The starting design is an antibody Fv modelled against a DUF433 domain-containing protein from Halobacteria. It sits on a largely helical surface, using all three CDRs of the heavy chain (HC), part of the HC framework and the third CDR of the light chain (LC).

Target sequence, possibly a single domain of the protein: MPVVKTDDVLGGDPRLEGRRVSVLHVAELVRTGYSPAYVADQFALSLAEVHEAMAYYYDNPDEMDALRERDAEVEEELRDRSNAPTKPA

Starting design: VH: QVQLVQSGAEVKKPGASVKVSCKAFGYDFTKRLIHWVRQAPGQGLEWVGWILPSIGFAKYAQKFQGRVTMTRDTSISTAYMELSRLRSDDTAVYYCARDQPGEGWNGLDVWGQGTMVTVSS VL: DIQMTQSPSSVSASVGDRVTIACRASQDISNGLNWYQQRPGKAPQLLIYAADTLESGVPSRFSGSGSGTDFTLTINSLQPEDFATYYCQQSYSFPWTFGGGTKLEIK

Here is the predicted structure of the unmutated complex.
Amino acid sequence: MPVVKTDDVLGGDPRLEGRRVSVLHVAELVRTGYSPAYVADQFALSLAEVHEAMAYYYDNPDEMDALRERDAEVEEELRDRSNAPTKPA
Amino acid sequence: QVQLVQSGAEVKKPGASVKVSCKAFGYDFTKRLIHWVRQAPGQGLEWVGWILPSIGFAKYAQKFQGRVTMTRDTSISTAYMELSRLRSDDTAVYYCARDQPGEGWNGLDVWGQGTMVTVSS
Amino acid sequence: DIQMTQSPSSVSASVGDRVTIACRASQDISNGLNWYQQRPGKAPQLLIYAADTLESGVPSRFSGSGSGTDFTLTINSLQPEDFATYYCQQSYSFPWTFGGGTKLEIK
């Protein structure tokens, strides 16, 4: 299986086998508007690996949502520690 | 209208850390990579890395791996670059820059004004 | 890493001259080549991307050409504001790398 989870690699996040690149890293670049070819180059992946990550992403929406929620919680914790107020224009 | 505004100049001693901020205006901060590029006095440009603001994932040039951390706070459209264990050859102007949208091999279309970081004993 | 070699390292020219600056990549980068202008004390500014496409607002006296490994920036009829340092940069392959720069000075 080209997507694997290993507890001590990327915290157990789904990743491409043999890589330290998570499915979410790949998918978020593609979804932001960067081509699969550009993403493949940035991570030294084959185009097939990028498409495998995207397939896993779309096949596992609840898992992807959970990972994004976890990341958003970490970001909010870091912002609270910074104690910096928002200053809208 | 599109603008990147950086924090002010810093003077640091060797071994310290510095954190430079880059606030984005006039576009959706989450839709473009932010790159960091530095330039030592009288020298050329050196790419440090990029961050994807939507999820906070970053990639660094090998030279900086282990010493640089790029973060962001999307609530204030601000990217950060922190460089630790500073040494005198880290003295440079540090720029943030936005890449262009779209396919293929994009350039850096908007640059911050630069932040001078001086490392001296 | 892809090495970007610019030549010449500096050039002296007069207002009205045509100047050509070369950039060579150590391997094929297709059209993944960008050009920047940096005036003294200022941040770089994107001039050309994808080897030959002018960024919005860039005067038509600037042009880029080339693909693969050999690229050229041409400035027709130099103006006083064109005296600056010019950098090429490949965005084809990680990590992104810059040429060493070409300083264009007034003769």
């Amino acid at each position: 299986m080209p997507v694997v989870k290993t507890d001590d690699v990327l915290g157990g996040d789904p990743r491409l086998e043999g890589r330290r690149v998570s499915v979410l890293h790949v998918a978020e670049l593609v979804r932001t508007g960067y081509s699969p070819a550009y993403v493949a180059d940035q991570f030294a992946l084959s185009l097939a690996e990028v498409h495998e990550a995207m397939a896993y992403y779309y096949d596992n929406p609840d898992e992807m949502d959970a990972l994004r929620e976890r990341d958003a919680e970490v970001e909010e914790e870091l912002r609270d520690r910074s104690n910096a107020p928002t200053k809208p224009a | 209208q599109v603008q990147l505004v950086q924090s002010g100049a810093e003077v640091k001693k060797p071994g310290a850390s510095v954190k430079v901020s880059c606030k984005a205006f006039g576009y959706d901060f989450t839709k473009r990579l932010i790159h960091w590029v530095r330039q030592a006095p009288g020298q050329g440009l050196e790419w440090v890395g990029w961050i994807l603001p939507s999820i906070g994932f970053a990639k660094y040039a090998q030279k900086f791996q282990g010493r640089v951390t790029m973060t962001r706070d999307t609530s204030i459209s601000t990217a950060y670059m922190e460089l630790s264990r500073l040494r005198s050859d880290d003295t440079a102007v540090y720029y943030c820059a936005r890449d262009q949208p779209g396919e293929g091999w994009n350039g850096l279309d908007v640059w911050g004004q630069g932040t001078m970081v001086t490392v001296s004993s | 890493d892809i090495q970007m070699t610019q030549s010449p390292s500096s050039v002296s020219a007069s207002v009205g001259d045509r100047v050509t600056i070369a950039c060579r990549a150590s391997q094929d980068i297709s059209n993944g080549l960008n050009w920047y202008q940096q005036r003294p004390g200022k941040a770089p500014q994107l001039l050309i991307y994808a080897a030959d496409t002018l960024e919005s607002g860039v005067p038509s006296r600037f042009s880029g050409s080339g693909s693969g490994t050999d690229f050229t920036l041409t400035i027709n009829s130099l103006q006083p504001e064109d005296f600056a340092t010019y950098y090429c940069q490949q965005s084809y392959s990680f990590p992104w790398t810059f040429g060493g720069g070409t300083k264009l000075e007034i003769k």

Binder residues are marked HC or LC, and unmarked ones belong to the target. Numbering is sequential along each chain and follows no antibody scheme. HC L33, HC W50 and HC L52 gather around target L29, while HC I55 and HC F57 cover H25. HC D99 hydrogen-bonds to Y34, CDR-L3 meets Y38, D41 and Q42, and HC R72 forms a salt bridge with E75. All structures and binding effects here are computed, not measured.

The first candidate carries LC Y92K in CDR-L3, where the tyrosine only grazes target D41. Versus the starting design, it is predicted to bind better. The lysine forms a salt bridge with D41, so a positive charge probably suits this acidic spot better than a loosely placed ring. HC W105 also gains a hydrogen bond to D41, and LC W96 replaces HC W50 as a hydrogen-bond partner of Q42. This candidate becomes the running best.

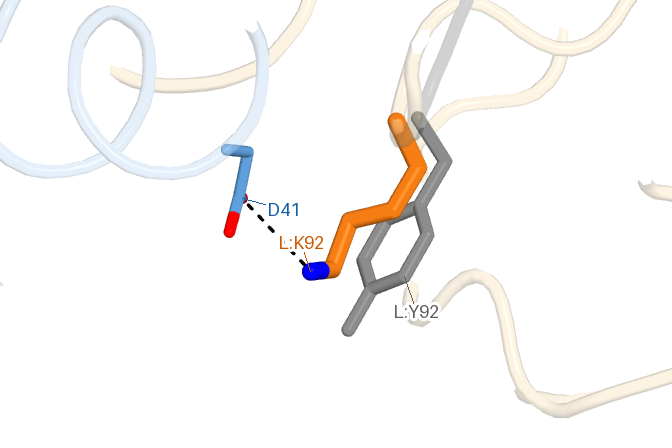
LC Y92K beside target D41, with the old side chain in gray, the new one in orange and the target in blue. Each close-up shows one of several predicted models, with close polar atoms joined by dashes; the description keeps to bonds found in a majority of the models.

The next candidate combines HC I55V, HC G104Q and LC F94L. In the running best, HC I55 lies against L24, H25 and E28, HC G104 brushes S35 and Y38, and LC F94 rests on Q42. With these edits, the modelled binder grips the target about the same, and they are not kept. The shorter valine reaches only E28, and the leucine stays on Q42, adding a backbone hydrogen bond. The glutamine touches A37 and hydrogen-bonds to D41, but HC W105 lets go of Y38 and D41. The gains and losses may cancel.

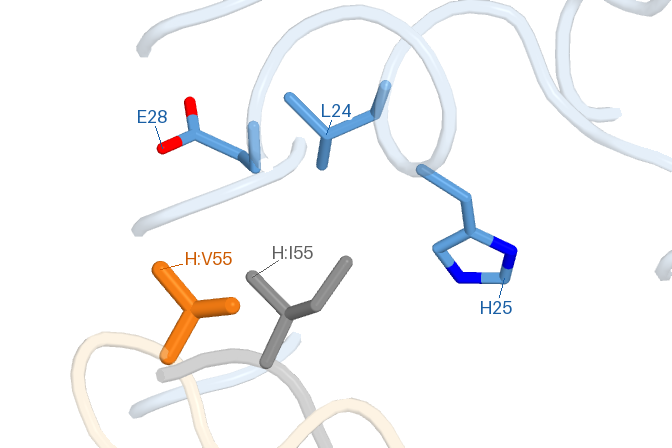
HC I55V with target L24, H25 and E28.

HC L52N and HC G102A come as a pair. The CDR-H2 leucine packs against E28 and L29, and the CDR-H3 glycine shares a backbone hydrogen bond with G33. The predicted effect is that binding gets weaker, so the running best stands. The asparagine keeps only L29, and the alanine loses the bond to G33. HC S54 gains a hydrogen bond to E28, but HC W105 and LC W96 both lose contacts. Reduced nonpolar packing or a less flexible loop could be responsible.

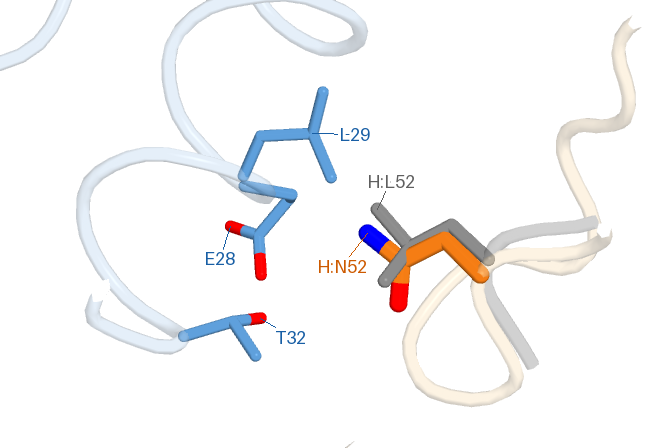
HC L52N with target E28, L29 and T32.

LC F94L is then tried alone, replacing the CDR-L3 ring that rests on Q42. If it is applied, binding is expected to stay flat. Leucine covers Q42 as well, and HC E103 picks up a backbone hydrogen bond to S35. This contact does not seem to need an aromatic ring. The running best is unchanged.

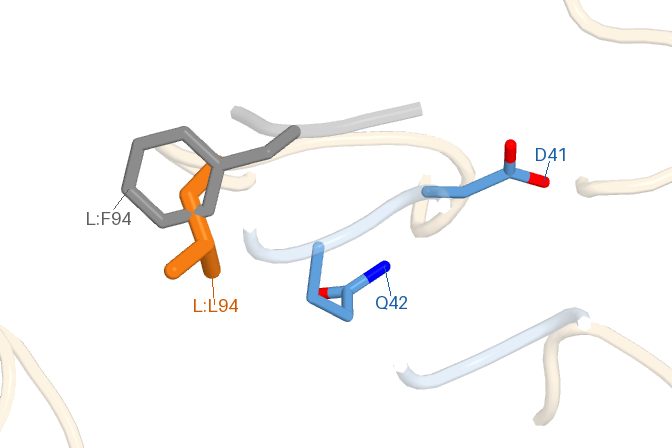
LC F94L with target D41 and Q42.

HC P101K replaces a proline lying against the target loop at G33 and Y34. In the model, this CDR-H3 edit leaves binding as is. The lysine preserves both contacts and adds a hydrogen bond to the backbone of T32, which may do little more than replace a bond to water. The edit is not carried forward.

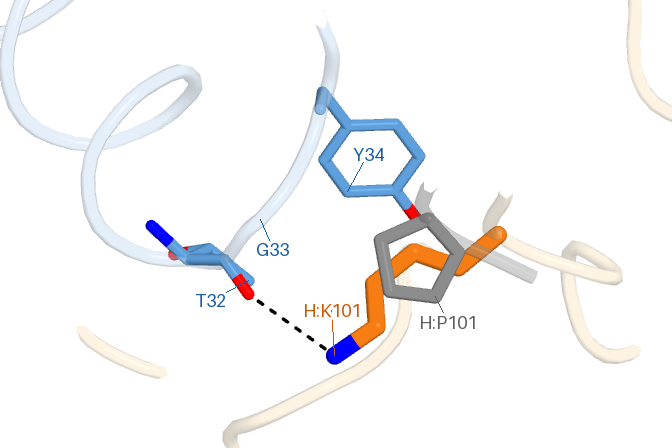
HC P101K with target T32, G33 and Y34.

HC L33E changes the CDR-H1 leucine that nestles against L29 and Y34 and hydrogen-bonds to Y34 through its backbone. Versus the running best, it is predicted to bind far worse and is dropped. The model finds no reliable placement for this binder, so new contacts cannot be read. A plausible cause is the cost of burying a negative charge against a leucine and an aromatic ring.

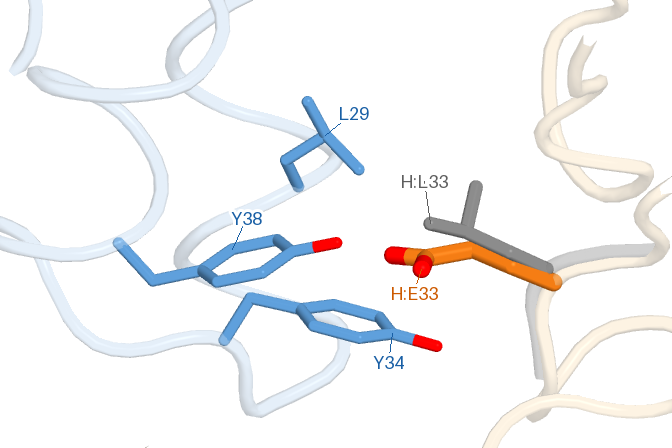
HC L33E laid onto the pose of the running best, with target L29, Y34 and Y38.

HC Q100I and HC W105K both fall in CDR-H3. The glutamine only skims Y34, whereas the tryptophan leans on Y38 and hydrogen-bonds to D41. With the pair, the binder is predicted to grip about the same, and neither edit is kept. The isoleucine remains marginal, the lysine finds no lasting partner, and LC W96 also comes off Y38. The tryptophan's contacts appear to be dispensable.

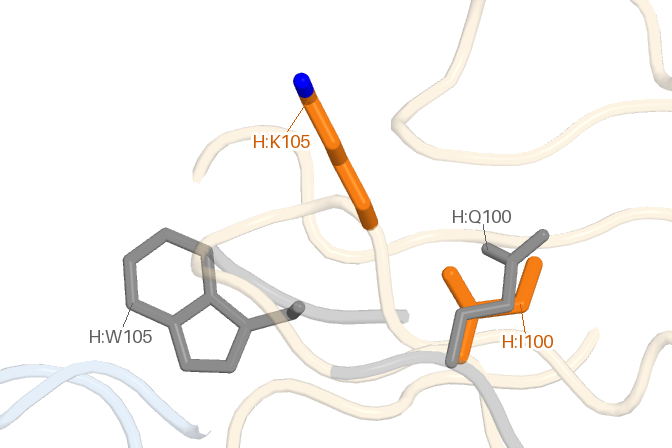
HC W105K and HC Q100I, with the old binder laid onto the new pose and no target residue near enough to draw.

HC F57I alters the CDR-H2 ring that sits against H25 and F43. The computed effect is that binding gets neither stronger nor weaker. Isoleucine reaches both residues, suggesting that an aliphatic side chain can do this job. Elsewhere, HC W50, HC K59 and LC S93 gain hydrogen bonds around D41 and Q42, while the losses include the LC K92 salt bridge. The running best keeps its phenylalanine.

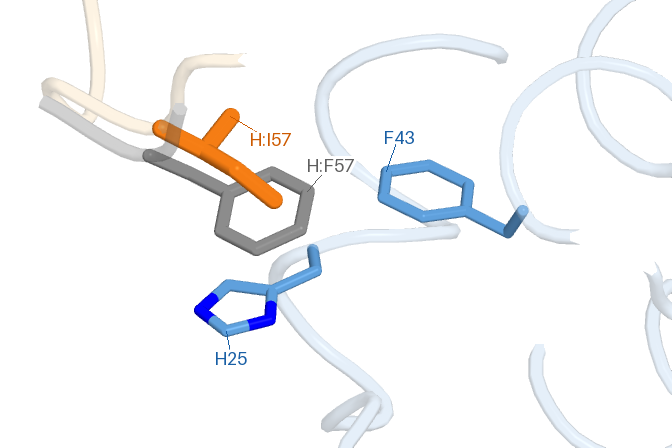
HC F57I with target H25 and F43.

Another candidate brings together HC I55H, HC D99Y and LC F94Y. The isoleucine touches L24, H25 and E28, the CDR-H3 aspartate packs against Y34 and hydrogen-bonds to it, and the phenylalanine covers Q42. If these edits are applied, predicted binding goes down sharply, and they are discarded. No dependable pose emerges. A bulky ring at HC 99 could crowd Y34 and break the hydrogen bond, though the loss cannot be assigned to one edit.

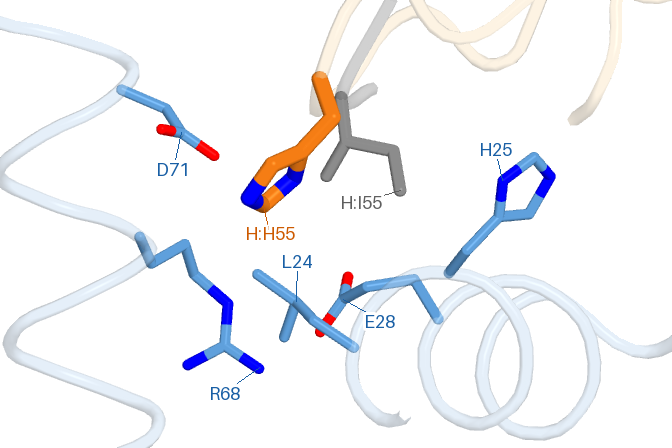
HC I55H with target L24, H25, E28, R68 and D71.

HC L52A, HC I55L and HC G102D change, respectively, the leucine on E28 and L29, the isoleucine on L24, H25 and E28, and the glycine bonded to G33. In the model, this set weakens binding to the target and is set aside. The alanine hardly reaches L29, the new leucine misses H25, and the aspartate loses the backbone bond, although HC S75 gains a hydrogen bond to R79. As before, HC L52 and HC G102 are replaced together, so either or both may matter.

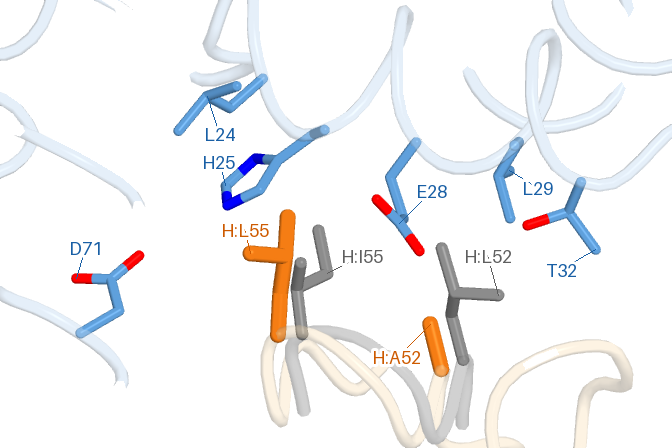
HC I55L and HC L52A with target L24, H25, E28, L29, T32 and D71.

HC F57L returns to the ring against H25 and F43. Versus the running best, it is predicted to bind equally well and is not adopted. Leucine holds both contacts, while polar bonds around D41 and Q42 rearrange and the LC K92 salt bridge again drops out. Together with the isoleucine result, this suggests that HC 57 accepts several sizeable hydrophobic shapes.

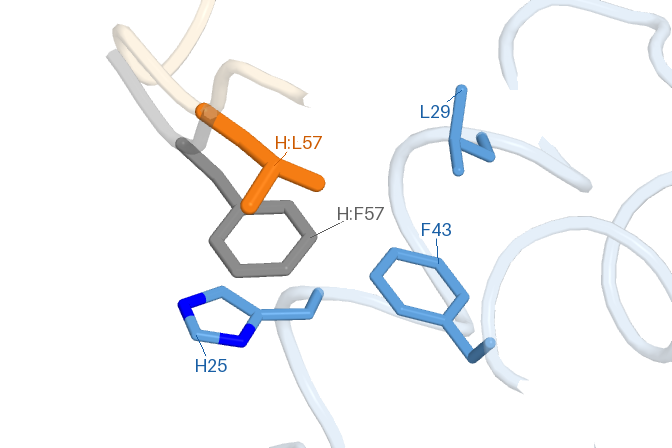
HC F57L with target H25, L29 and F43.

HC P101K is now paired with LC K92R, replacing the proline on G33 and Y34 and the lysine that bridges to D41. With these edits, the modelled binder grips the target worse, so neither is kept. Arginine still pairs with D41, and HC K101 again bonds to the T32 backbone. LC W96 loses Y38 and Q42 as HC residues pick them up. Since HC P101K alone is neutral, the arginine or the combination is the likely cause, but the contacts do not clearly explain why.

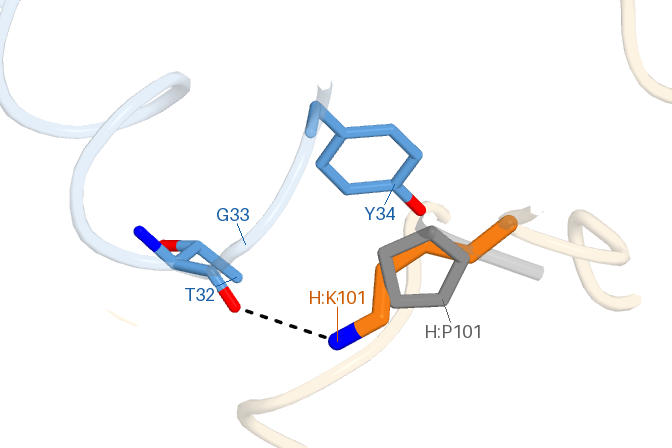
HC P101K with target T32, G33 and Y34, in the candidate that also carries LC K92R.

The following candidate carries HC G56S, HC W105G and LC F94L. The CDR-H2 glycine has no stable contact, the tryptophan engages Y38 and D41, and the phenylalanine lies on Q42. The expected effect is that binding gets stronger, and all three edits enter the running best. The serine just brushes D71, the new glycine makes no lasting contact, and the leucine stays on Q42. LC W96 leaves Y38, while framework HC R72 gains a salt bridge with D71 and packs against E75. Closer engagement of that acidic patch may explain the gain. LC F94L alone is neutral, and neither HC edit is tested separately.

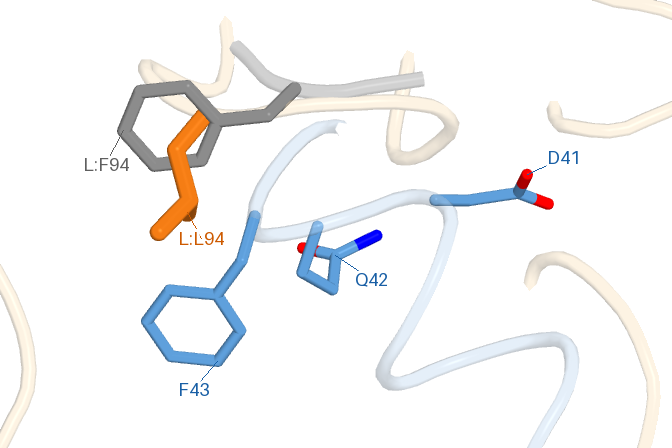
LC F94L with target D41, Q42 and F43.

On this new background come HC L33W, HC I55K and HC F57Q. The leucine sits on L29 and Y34, the isoleucine on L24, H25 and E28, and the phenylalanine on H25, L29 and F43. If the edits are applied, binding is predicted to fall steeply, so the running best stands. The pose shifts, with the tryptophan spreading over L29, Y34, Y38, Q42 and F43. The lysine pairs with D71 but lies near the like-charged R70, and the glutamine holds only H25. HC W50, HC L52 and HC K59 each lose packing. The large ring may wedge the surfaces apart, and the polar replacements may weaken the hydrophobic patch.

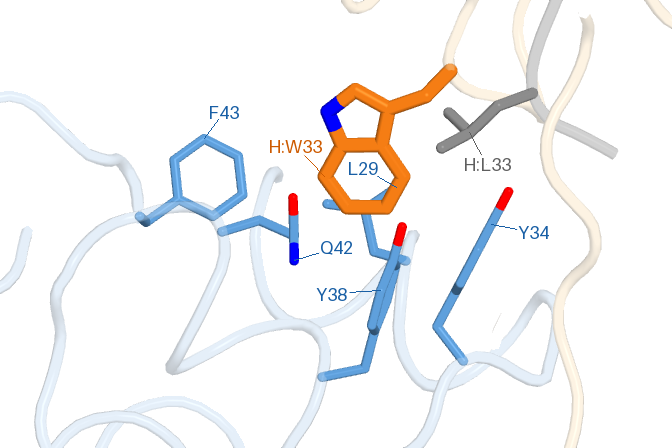
HC L33W with target L29, Y34, Y38, Q42 and F43.

HC D99I, LC S93N and LC L94N replace the aspartate against Y34, a serine at the fringe of D41 and Q42, and the leucine on Q42. In the model, these edits greatly weaken binding and are dropped. There is no trustworthy pose to inspect. Both candidates that replace HC D99 fare this way, which points to a need for its small polar side chain beside Y34, although both also alter LC 94 and another position.

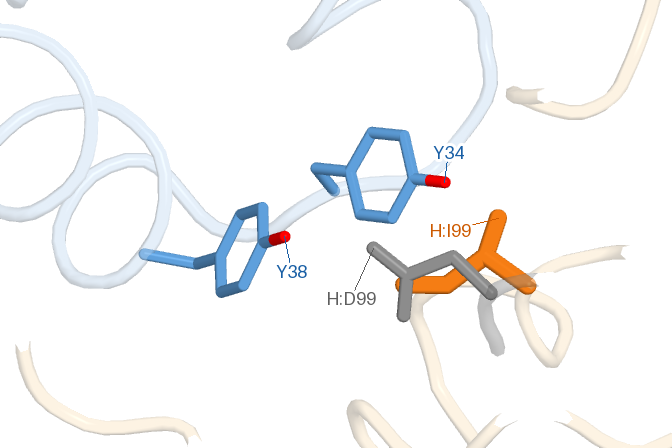
HC D99I with target Y34 and Y38.

HC L52F, HC P101V and LC W96S change the leucine on E28 and L29, the proline on G33 and Y34, and the CDR-L3 tryptophan bonded to Q42. Versus the running best, this candidate is predicted to bind equally well and is not kept. Phenylalanine and valine retain the old contacts, and each adds T32. The serine has no steady partner, and HC W50 takes over the bond to Q42 while leaving L29. HC 52 seems to have room for a larger hydrophobic group, though opposing effects could be hidden here.

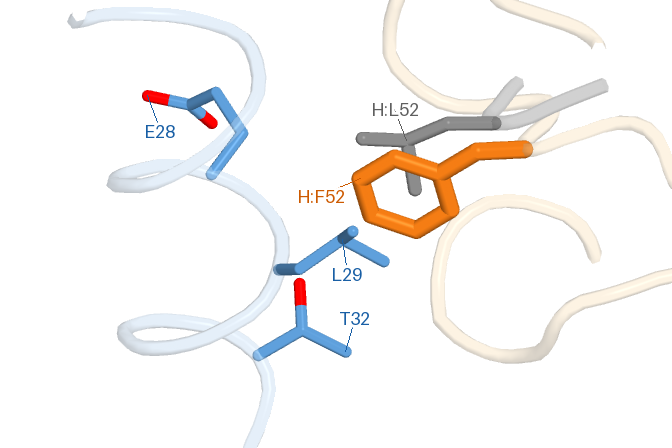
HC L52F with target E28, L29 and T32.

HC S56N comes with LC G32R. The serine lightly touches D71, and the CDR-L1 glycine has no consistent contact. With these edits, the binder is predicted to grip the target better, and both are kept. The asparagine remains at the edge of D71, whereas the arginine lies along Y38 and forms a salt bridge with D41. Its long, positively charged side chain suits an aromatic ring next to an acid, making it the likelier contributor, though it is not tested alone. HC R32 also gains Y34 and HC E103 bonds to the S35 backbone, while HC P101 and HC W50 lose packing.

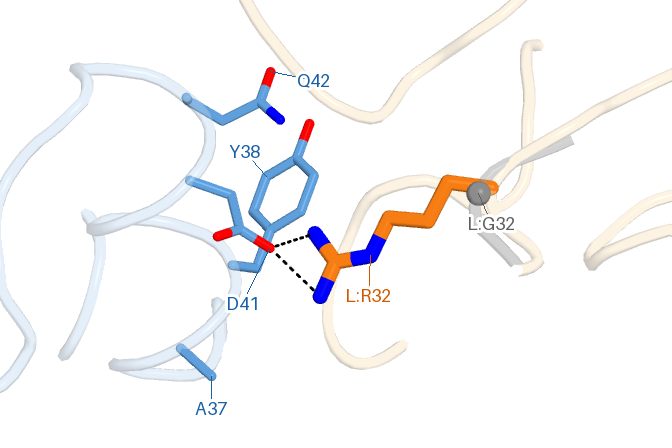
LC G32R with target A37, Y38, D41 and Q42.

That candidate is the best of the series and is predicted to bind far better than the start. It differs from the start by HC G56N, HC W105G, LC G32R, LC Y92K and LC F94L.

Final design: VH: QVQLVQSGAEVKKPGASVKVSCKAFGYDFTKRLIHWVRQAPGQGLEWVGWILPSINFAKYAQKFQGRVTMTRDTSISTAYMELSRLRSDDTAVYYCARDQPGEGGNGLDVWGQGTMVTVSS VL: DIQMTQSPSSVSASVGDRVTIACRASQDISNRLNWYQQRPGKAPQLLIYAADTLESGVPSRFSGSGSGTDFTLTINSLQPEDFATYYCQQSKSLPWTFGGGTKLEIK

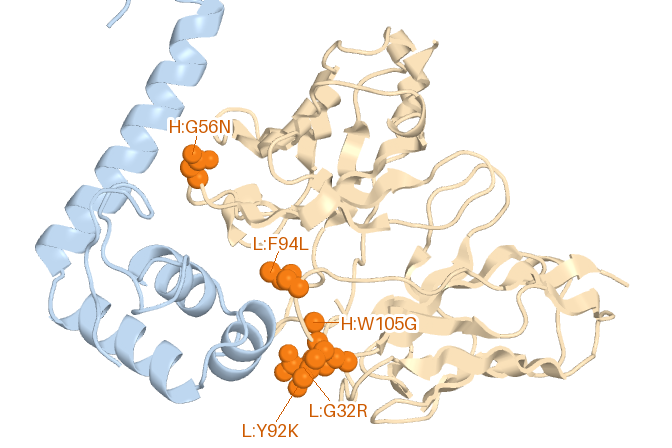
The whole final complex, with the target in pale blue, the binder in pale orange and the side chains that differ from the start as orange spheres.

Against this target, the predictions favor a hydrophobic center with polar and charged partners around it. HC L52, HC I55 and HC F57 cover H25, E28, L29 and F43, with HC W50 and HC K59 also against F43. Sizeable nonpolar side chains suit this patch, with some freedom of shape at HC 52, HC 55 and HC 57. Target Y34 is held by HC R32, HC L33 and HC D99, and the leucine and aspartate are best preserved.

Around that center, the predictions favor positive charge facing D41, with lysine at LC 92 and arginine at LC 32. Leucine or phenylalanine at LC 94 can cover Q42, and HC 105 needs no large side chain. The framework from HC R72 to HC S75 supplies salt bridges and hydrogen bonds to E75 and R79, so it belongs to the binding surface too. The clearest thing to avoid is an acidic residue at HC 33. On the less certain evidence of combined edits, the predictions also disfavor replacing HC D99 with a bulky or hydrophobic residue, enlarging HC 33 while making HC 55 and HC 57 polar, shrinking HC 52 while replacing HC G102, and pairing LC K92R with HC P101K.